A minibinder for a VapC family toxin

The surface this binder covers is a patch of helices and loops, where leucines and tryptophans lie among polar and charged side chains. It belongs to a VapC family toxin from a type II toxin-antitoxin system of Gammaproteobacteria. All structures and outcomes here come from computation, with no experimental measurement.

The target: MILVDTSVWIDHLRYGDEFFQALLRENICIHPMVIGELACGNLHNRNQLIKLWNGLPSVVVASHEEVMIFLSRNNLAGKGIGYIDAHLLASAIIETDTLLWTVDKRLAEVADSFNLLYDLKYHYGT

The starting binder, with three helices and 63 residues: MKLSEEQQAAVLELIALFAQRGSGSASSSEEKELADEYYDFFKDEDPDFADFLSDIKDDFFDR

This is the structural model for those sequences.
Amino acid sequence: MILVDTSVWIDHLRYGDEFFQALLRENICIHPMVIGELACGNLHNRNQLIKLWNGLPSVVVASHEEVMIFLSRNNLAGKGIGYIDAHLLASAIIETDTLLWTVDKRLAEVADSFNLLYDLKYHYGT
Amino acid sequence: MKLSEEQQAAVLELIALFAQRGSGSASSSEEKELADEYYDFFKDEDPDFADFLSDIKDDFFDR
């Protein structure tokens, strides 16, 4: 599955670009905290969007304590990722065969270090 | 919820359309029309997914 980050939802849903076409061809999932982060924004059609995101497959949410251990053991402090980013990484590790899709360069770098990064060119380039 | 390839495409298309209203690109009639089309397409094939779409449609003009 492809776990889709907040950055991808914001940047690409508006324009119907190649990344949107990749979403149509992949088994995608969403993290409950990504829904929460999107809900903090200035949303038009707020109730409908939240319901639509909740209709997508979700991933297991690691506990706060598990995420804090994950951050410490992997020395992720100061890497430029946030707490929700750490939750995304932890959930992708727990879910077998799940990769993280993000356009945030810092999160992508960390995800790549875990072999968890979904790279569009690897799946659609020869 | 578990989605077929066609159901995922419908959800993603609705998300894209509903998010665009903030930019002034879509009207509420276009949004309702697409949701109605997908409801009609799925109502006989997957009643549970059609009920999900019906709930989306019912919130369309809620305050």
């Amino acid at each position: 599955m492809i776990l889709v980050d907040t950055s991808v939802w914001i940047d690409h849903l508006r324009y119907g670009d190649e990344f949107f076409q990749a979403l149509l061809r992949e088994n995608i999932c969403i993290h409950p905290m990504v829904i929460g982060e999107l809900a903090c924004g200035n949303l038009h059609n707020r109730n409908q969007l939240i319901k639509l995101w909740n209709g997508l497959p979700s991933v297991v949410v690691a506990s706060h304590e598990e995420v804090m251990i994950f951050l410490s053991r992997n020395n992720l402090a100061g890497k430029g990722i946030g707490y929700i980013d750490a939750h995304l990484l932890a959930s992708a590790i727990i879910e077998t065969d799940t990769l993280l899709w993000t356009v945030d360069k810092r999160l992508a770098e960390v995800a790549d270090s875990f072999n968890l990064l979904y790279d569009l060119k690897y799946h659609y380039g020869t | 919820m578990k989605l077929s390839e066609e159901q995922q495409a419908a959800v993603l298309e609705l998300i894209a359309l509903f998010a665009q209203r903030g930019s002034g690109s879509a009207s509420s009639s276009e949004e309702k029309e697409l949701a109605d089309e997908y409801y009609d397409f799925f109502k006989d094939e997957d009643p549970d997914f059609a009920d999900f779409l019906s709930d989306i449609k019912d919130d369309f003009f809620d305050r």

Each mutant is compared with the reference, the best design so far. Changed residues always belong to the binder, and the residues they touch belong to the target.

What comes of Glu5Pro, Arg21Ala and Glu31Ile? Glu5 grazes Leu24, Arg21 has no lasting contact, and Glu31 hydrogen-bonds to Asn45. The mutant ranks better and becomes the reference. That bond goes, but Ala21 brushes Asn45 and the binder's Phe60 settles against it, perhaps a sufficient replacement.

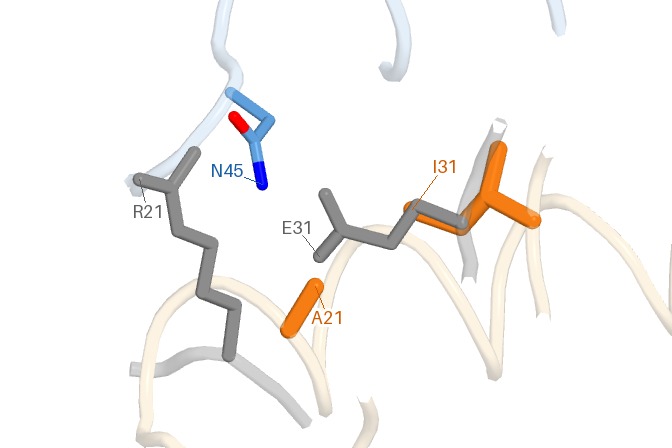
Glu31Ile and Arg21Ala near Asn45, with old side chains gray, new ones orange and target residues blue. Throughout, dashed lines are the polar contacts of just the one model drawn; the discussion ignores those that don't recur across predictions.

How do Gln8Asn, Ile56Val and Phe60Leu fare? Gln8 bonds to the backbone of Leu23, Glu26 and Ile28, Ile56 meets Gln48, Lys51 and Leu52, and Phe60 covers Asn45 and Gln48. The modelled interface deteriorates. Asn8 gains Asn27 but keeps only the Ile28 backbone bond, Val56 loses Lys51, and Leu60 just skims Gln48. Shorter reach at 8 and 60 may be the cost.

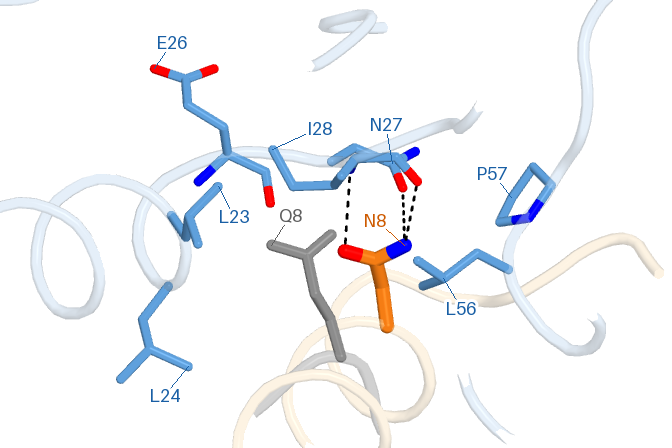
Gln8Asn beside Leu23, Glu26, Asn27 and Ile28.

What about Glu13Asp, Ser23Asp and Arg63Gln? Of the old residues, only Glu13 touches the target, at Phe20. These changes are predicted to boost binding, and all are kept. Neither aspartate finds a steady partner and Gln63 merely brushes Asn47 and Gln48, so the contacts leave the gain unexplained.

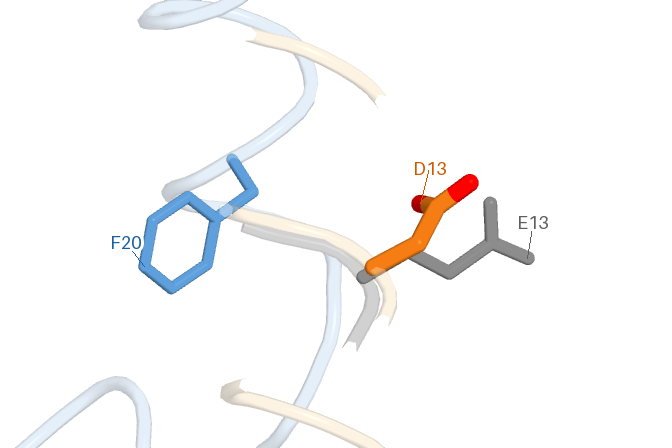
Glu13Asp near the target's Phe20.

What happens with Gly22Tyr and Phe52His? Gly22 lies lightly against His44 and Asn45, while Phe52 spans Lys51, Leu52 and Gly55. The pair ranks worse. Tyr22 hydrogen-bonds to His44, but His52 retains only Lys51. A smaller, polar ring probably covers the greasy Leu52 poorly.

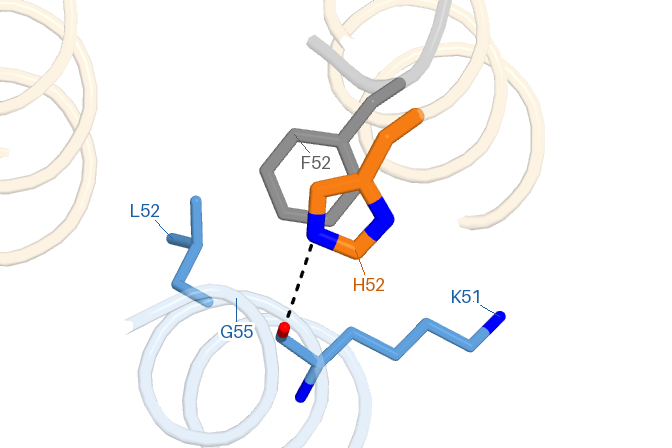
Phe52His with the target's Lys51, Leu52 and Gly55.

Where do Asp59Asn and Phe60Gln lead? Asp59 has a hydrogen bond to Gln48 and a salt bridge to Lys51, and Phe60 rests on Asn45 and Gln48. By the model, this mutant is much less likely to bind. Asn59 makes only glancing contacts and Gln60 none that last, which probably loosens the end of the third helix.

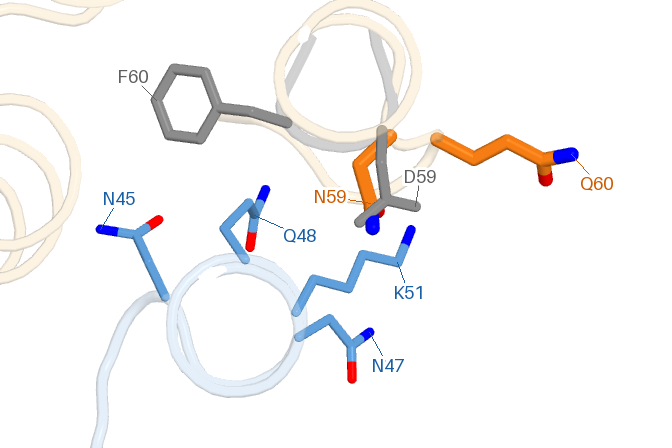
Asp59Asn and Phe60Gln near Asn45, Gln48 and Lys51.

What follows from Asp23Ser, Ile31Ala and Gln63Arg? Only Gln63 reaches the target, faintly, at Asn47 and Gln48. The mutant ranks worse. None of the new residues holds a contact, and elsewhere the binder's Ile15 leaves Leu49 and its Phe60 leaves Asn45, suggesting an indirect effect.

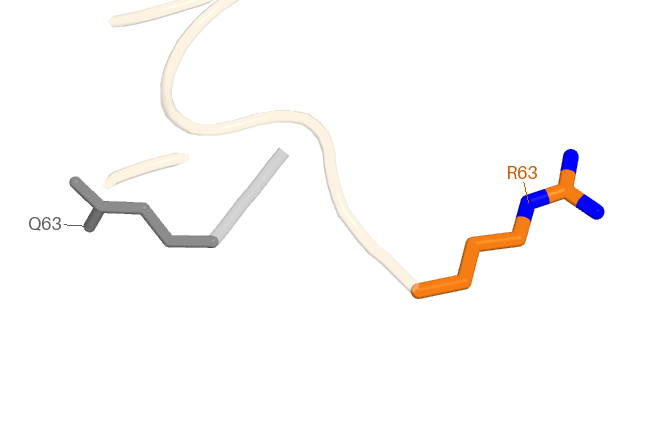
Gln63Arg, with the old binder overlaid on the new pose and no target residue close enough to draw.

How does the interface respond to Ile56Val and Asp59Ser? Ile56 sits against Gln48, Lys51 and Leu52, and Asp59 bonds to Gln48 and Lys51. The modelled interface improves, making this the reference. Val56 keeps the same neighbors, while Ser59 gives up the salt bridge and holds Gln48 through both side chain and backbone. Smaller residues may let the helix sit closer. Valine also appeared in a mutant that ranked worse, so its own contribution is unclear.

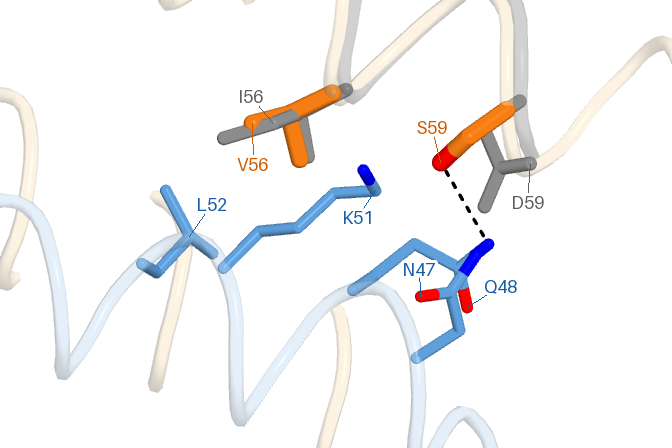
Ile56Val and Asp59Ser facing Gln48, Lys51 and Leu52.

What do Gln8Val, Phe18Leu and Ala50Gly do? Gln8 now bonds to Asn27 and Ile28, Phe18 lies across Asn45, Gln48 and Leu52 with a backbone bond to Asn45, and Ala50 has no target partner. They are predicted to diminish binding sharply. Val8 touches only Pro57, and Leu18 stays in contact but loses the Asn45 bond. The missing hydrogen bonds are a likely cause, and glycine may also weaken the third helix.

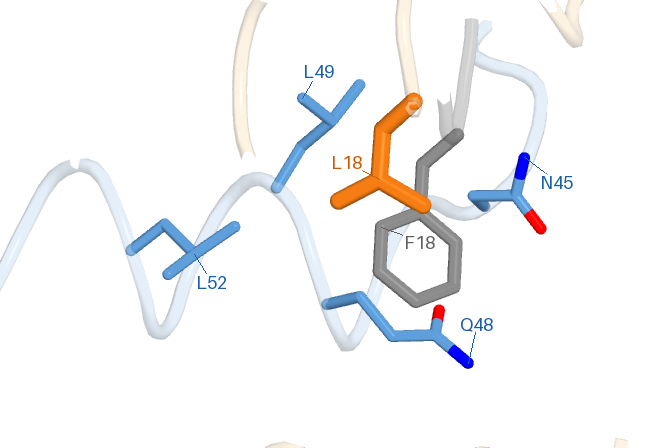
Phe18Leu among Asn45, Gln48, Leu49 and Leu52.

And Phe18Leu paired with Gln20Ser? Phe18 holds Asn45, Gln48 and Leu52, while Gln20 leans on Arg14 and bonds to its backbone. This mutant ranks far worse. Leu18 trades Leu52 for Leu49 and again lacks the Asn45 bond, and Ser20 seems too short to reach Arg14.

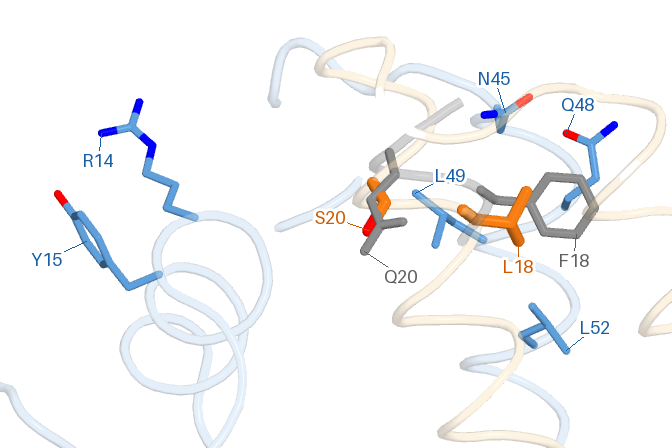
Phe18Leu and Gln20Ser near Arg14, Asn45 and Leu52.

What if Gln20Ser comes with Gly22Asp? Gln20 holds Arg14, and Gly22 skims His44 and Asn45. The model rates binding less likely. Neither new residue makes a steady contact, so losing Arg14 is a plausible cause. The milder drop hints that Phe18Leu added to the previous one.

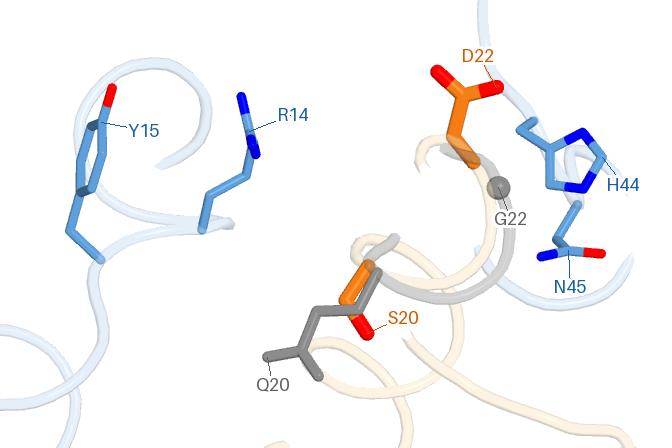
Gln20Ser and Gly22Asp with Arg14, His44 and Asn45.

How about Leu12Phe, Leu14Ile and Phe52Tyr? Leu12 nestles among Trp9, Phe19 and Leu23, Leu14 touches Leu52, and Phe52 covers Lys51, Leu52 and Gly55. The modelled interface deteriorates badly. Ile14 keeps Leu52, and Tyr52 gains backbone bonds to Lys51 and Leu52. Phe12 keeps Trp9 and bonds to His12, but swaps Phe19 and Leu23 for Ile28 and Leu56, perhaps because the ring is too bulky for leucine's place.

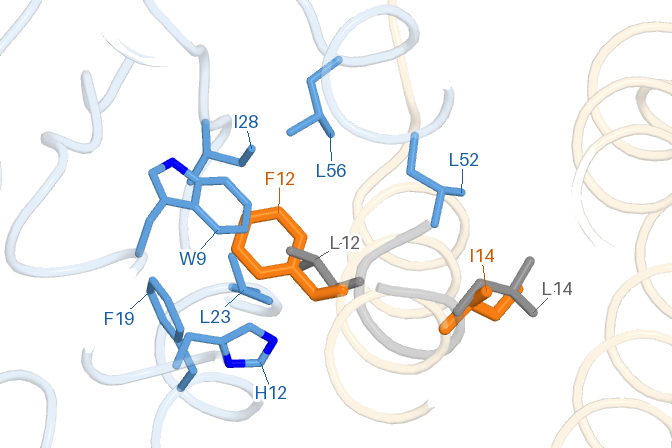
Leu12Phe and Leu14Ile near Trp9, Phe19, Leu23 and Leu52.

What is the effect of Pro5Gly, Ala19Pro and Gln20Arg? Pro5 grazes Leu23, Ala19 rests on Leu13 and Arg14, and Gln20 bonds to Arg14. The mutant ranks far worse. The binder shifts, with Gly5 out of contact, Pro19 against His12 and Leu13, and Arg20 just reaching Leu13. Proline may distort the helix, and the target's Arg14 may repel the new arginine.

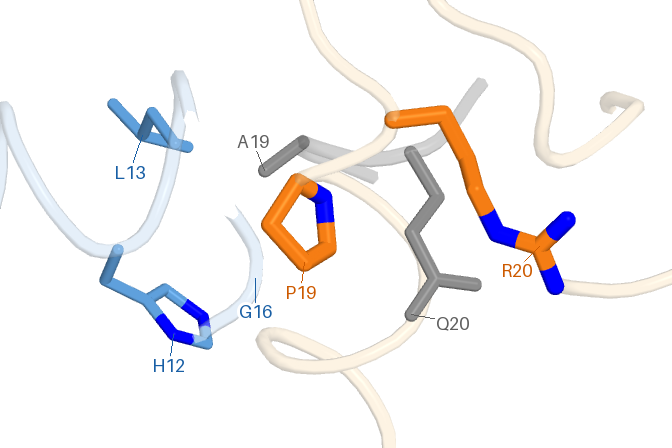
Ala19Pro and Gln20Arg near His12, Leu13 and Gly16, with the old binder overlaid on the new pose.

Do Leu14Ile and Ala19Gly make a difference? Leu14 meets Leu52, and Ala19 meets Leu13 and Arg14. Predicted binding falls steeply. Ile14 still reaches Leu52, but Gly19 hardly engages Leu13, and the binder's Phe18 loses its Asn45 bond. Both new residues favor helices less, which could unsettle this stretch.

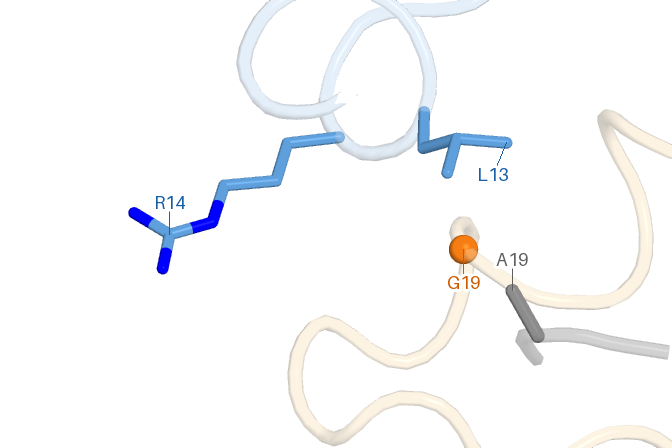
Ala19Gly opposite the target's Leu13 and Arg14.

What do Lys2Met and Pro5Met bring? Lys2 has no steady partner, and Pro5 brushes Leu23. The ranking is about level, and the reference stays. Met2 grazes Met1 and Pro57, and Met5 lies against Glu26 and Asn27, but these peripheral contacts seem to add little.

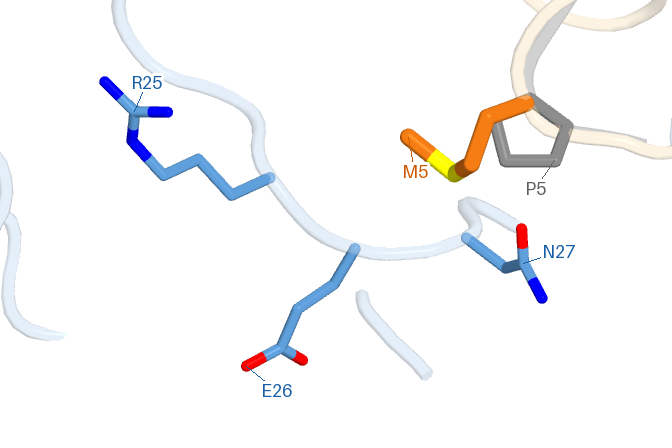
Pro5Met beside Arg25, Glu26 and Asn27.

How do Leu14Phe and Ala21Gly compare? Leu14 rests on Leu52, and Ala21 lightly touches Asn45. Binding is less likely, by the model. The ring finds no partner beyond Leu52, while Gly21 loses Asn45 and may make the helix more flexible.

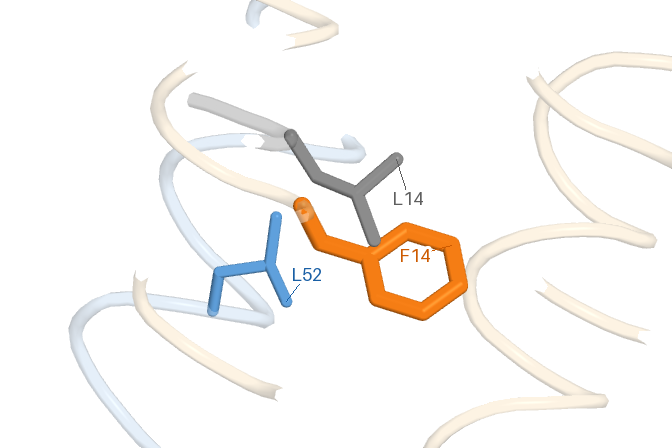
Leu14Phe against the target's Leu52.

What results from Gln8Arg, Gly22Asp and Ser59Asp? Gln8 bonds to Asn27 and Ile28, Gly22 skims His44 and Asn45, and Ser59 holds Gln48. The mutant ranks worse. Arg8 bonds to the Glu26 backbone instead, Asp22 to that of His44 and Asn45, and Asp59 regains the Lys51 salt bridge. Meanwhile the binder's Ala19 and Gln20 lose contact or bonding with Arg14, which may outweigh the gains.

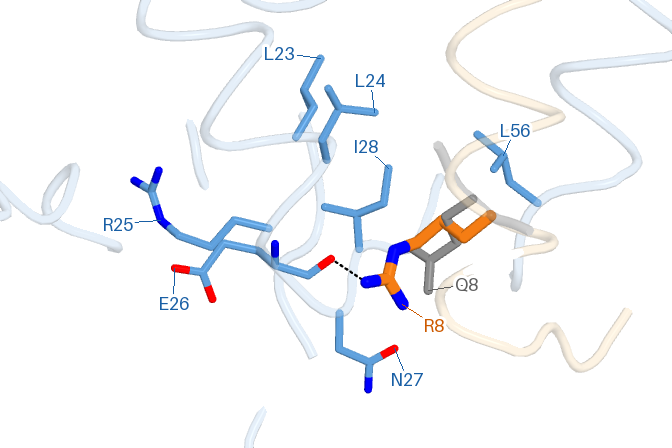
Gln8Arg near Leu23, Glu26, Asn27 and Ile28.

What about Gln20Ser with Asp40Asn and Asp58Ser? Gln20 bonds to Arg14, and neither aspartate has a steady target contact. The modelled interface deteriorates. None of the replacements engages the target, again pointing to the lost hold on Arg14.

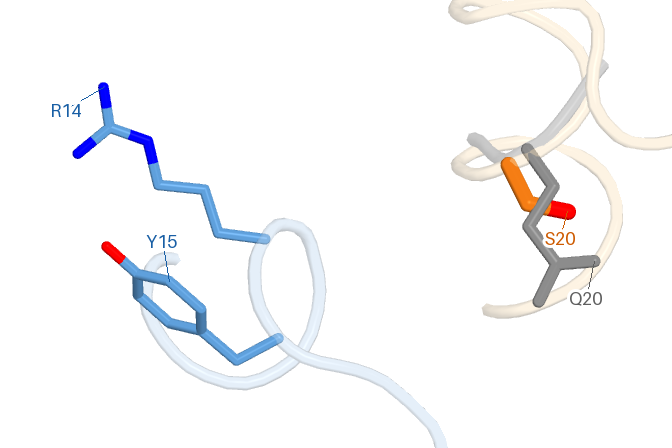
Gln20Ser near the target's Arg14 and Tyr15.

How do Leu14Pro, Ala16Gly and Phe18His play out? Leu14 touches Leu52, Ala16 grazes Leu13 and Arg14, and Phe18 covers Asn45, Gln48 and Leu52. The mutant ranks far worse. The model cannot place it reliably, so its contacts are unknown. Proline and glycine so close together probably disrupt the first helix.

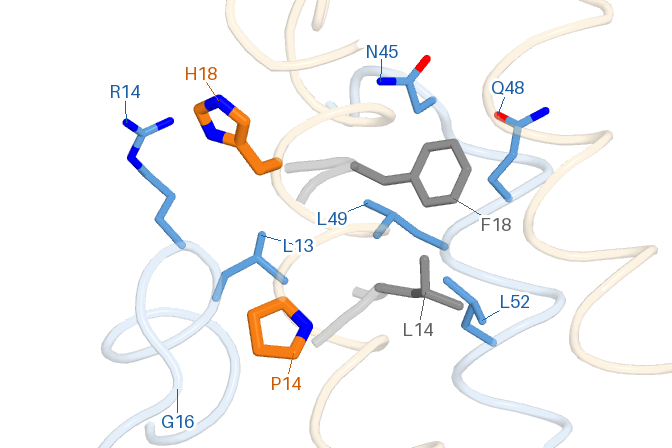
Phe18His and Leu14Pro near Asn45, Gln48 and Leu52, with the mutant overlaid on the earlier pose.

The best design carries Glu5Pro, Glu13Asp, Arg21Ala, Ser23Asp, Glu31Ile, Ile56Val, Asp59Ser and Arg63Gln. It ranks far better than the start, and its interface is predicted with confidence.

Its sequence: MKLSPEQQAAVLDLIALFAQAGDGSASSSEIKELADEYYDFFKDEDPDFADFLSDVKDSFFDQ

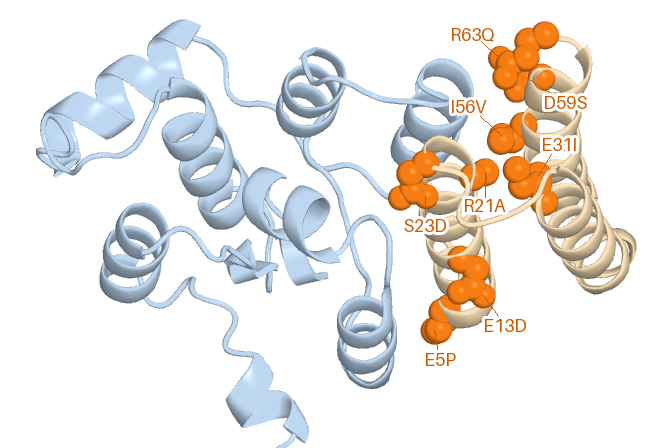
The final complex, with the target pale blue, the binder pale orange and changed side chains as orange spheres.

Since the changes came in groups, individual preferences remain inferences. The predictions favor a hydrophobic core, with the binder's Val11, Leu12, Leu14, Ile15, Phe18 and Phe52 covering the target's Trp9, Phe19, Leu23, Leu49 and Leu52. Along the third helix, they favor compact Val56 and Ser59 and aromatic Phe60 around the target's Gln48, while a salt bridge to its Lys51 appears dispensable.

At the edges, they favor polar side chains with the right reach: the binder's Gln8 for Asn27 and Ile28, and its Gln20 for Arg14, which its Ala19, Asp23 and Ser25 also meet in the final model. They disfavor glycine or proline replacements at binder positions 14 to 21, extra bulk at 12 or 22, a shorter side chain at 8 or 20, and replacing the phenylalanines at 18, 52 and 60.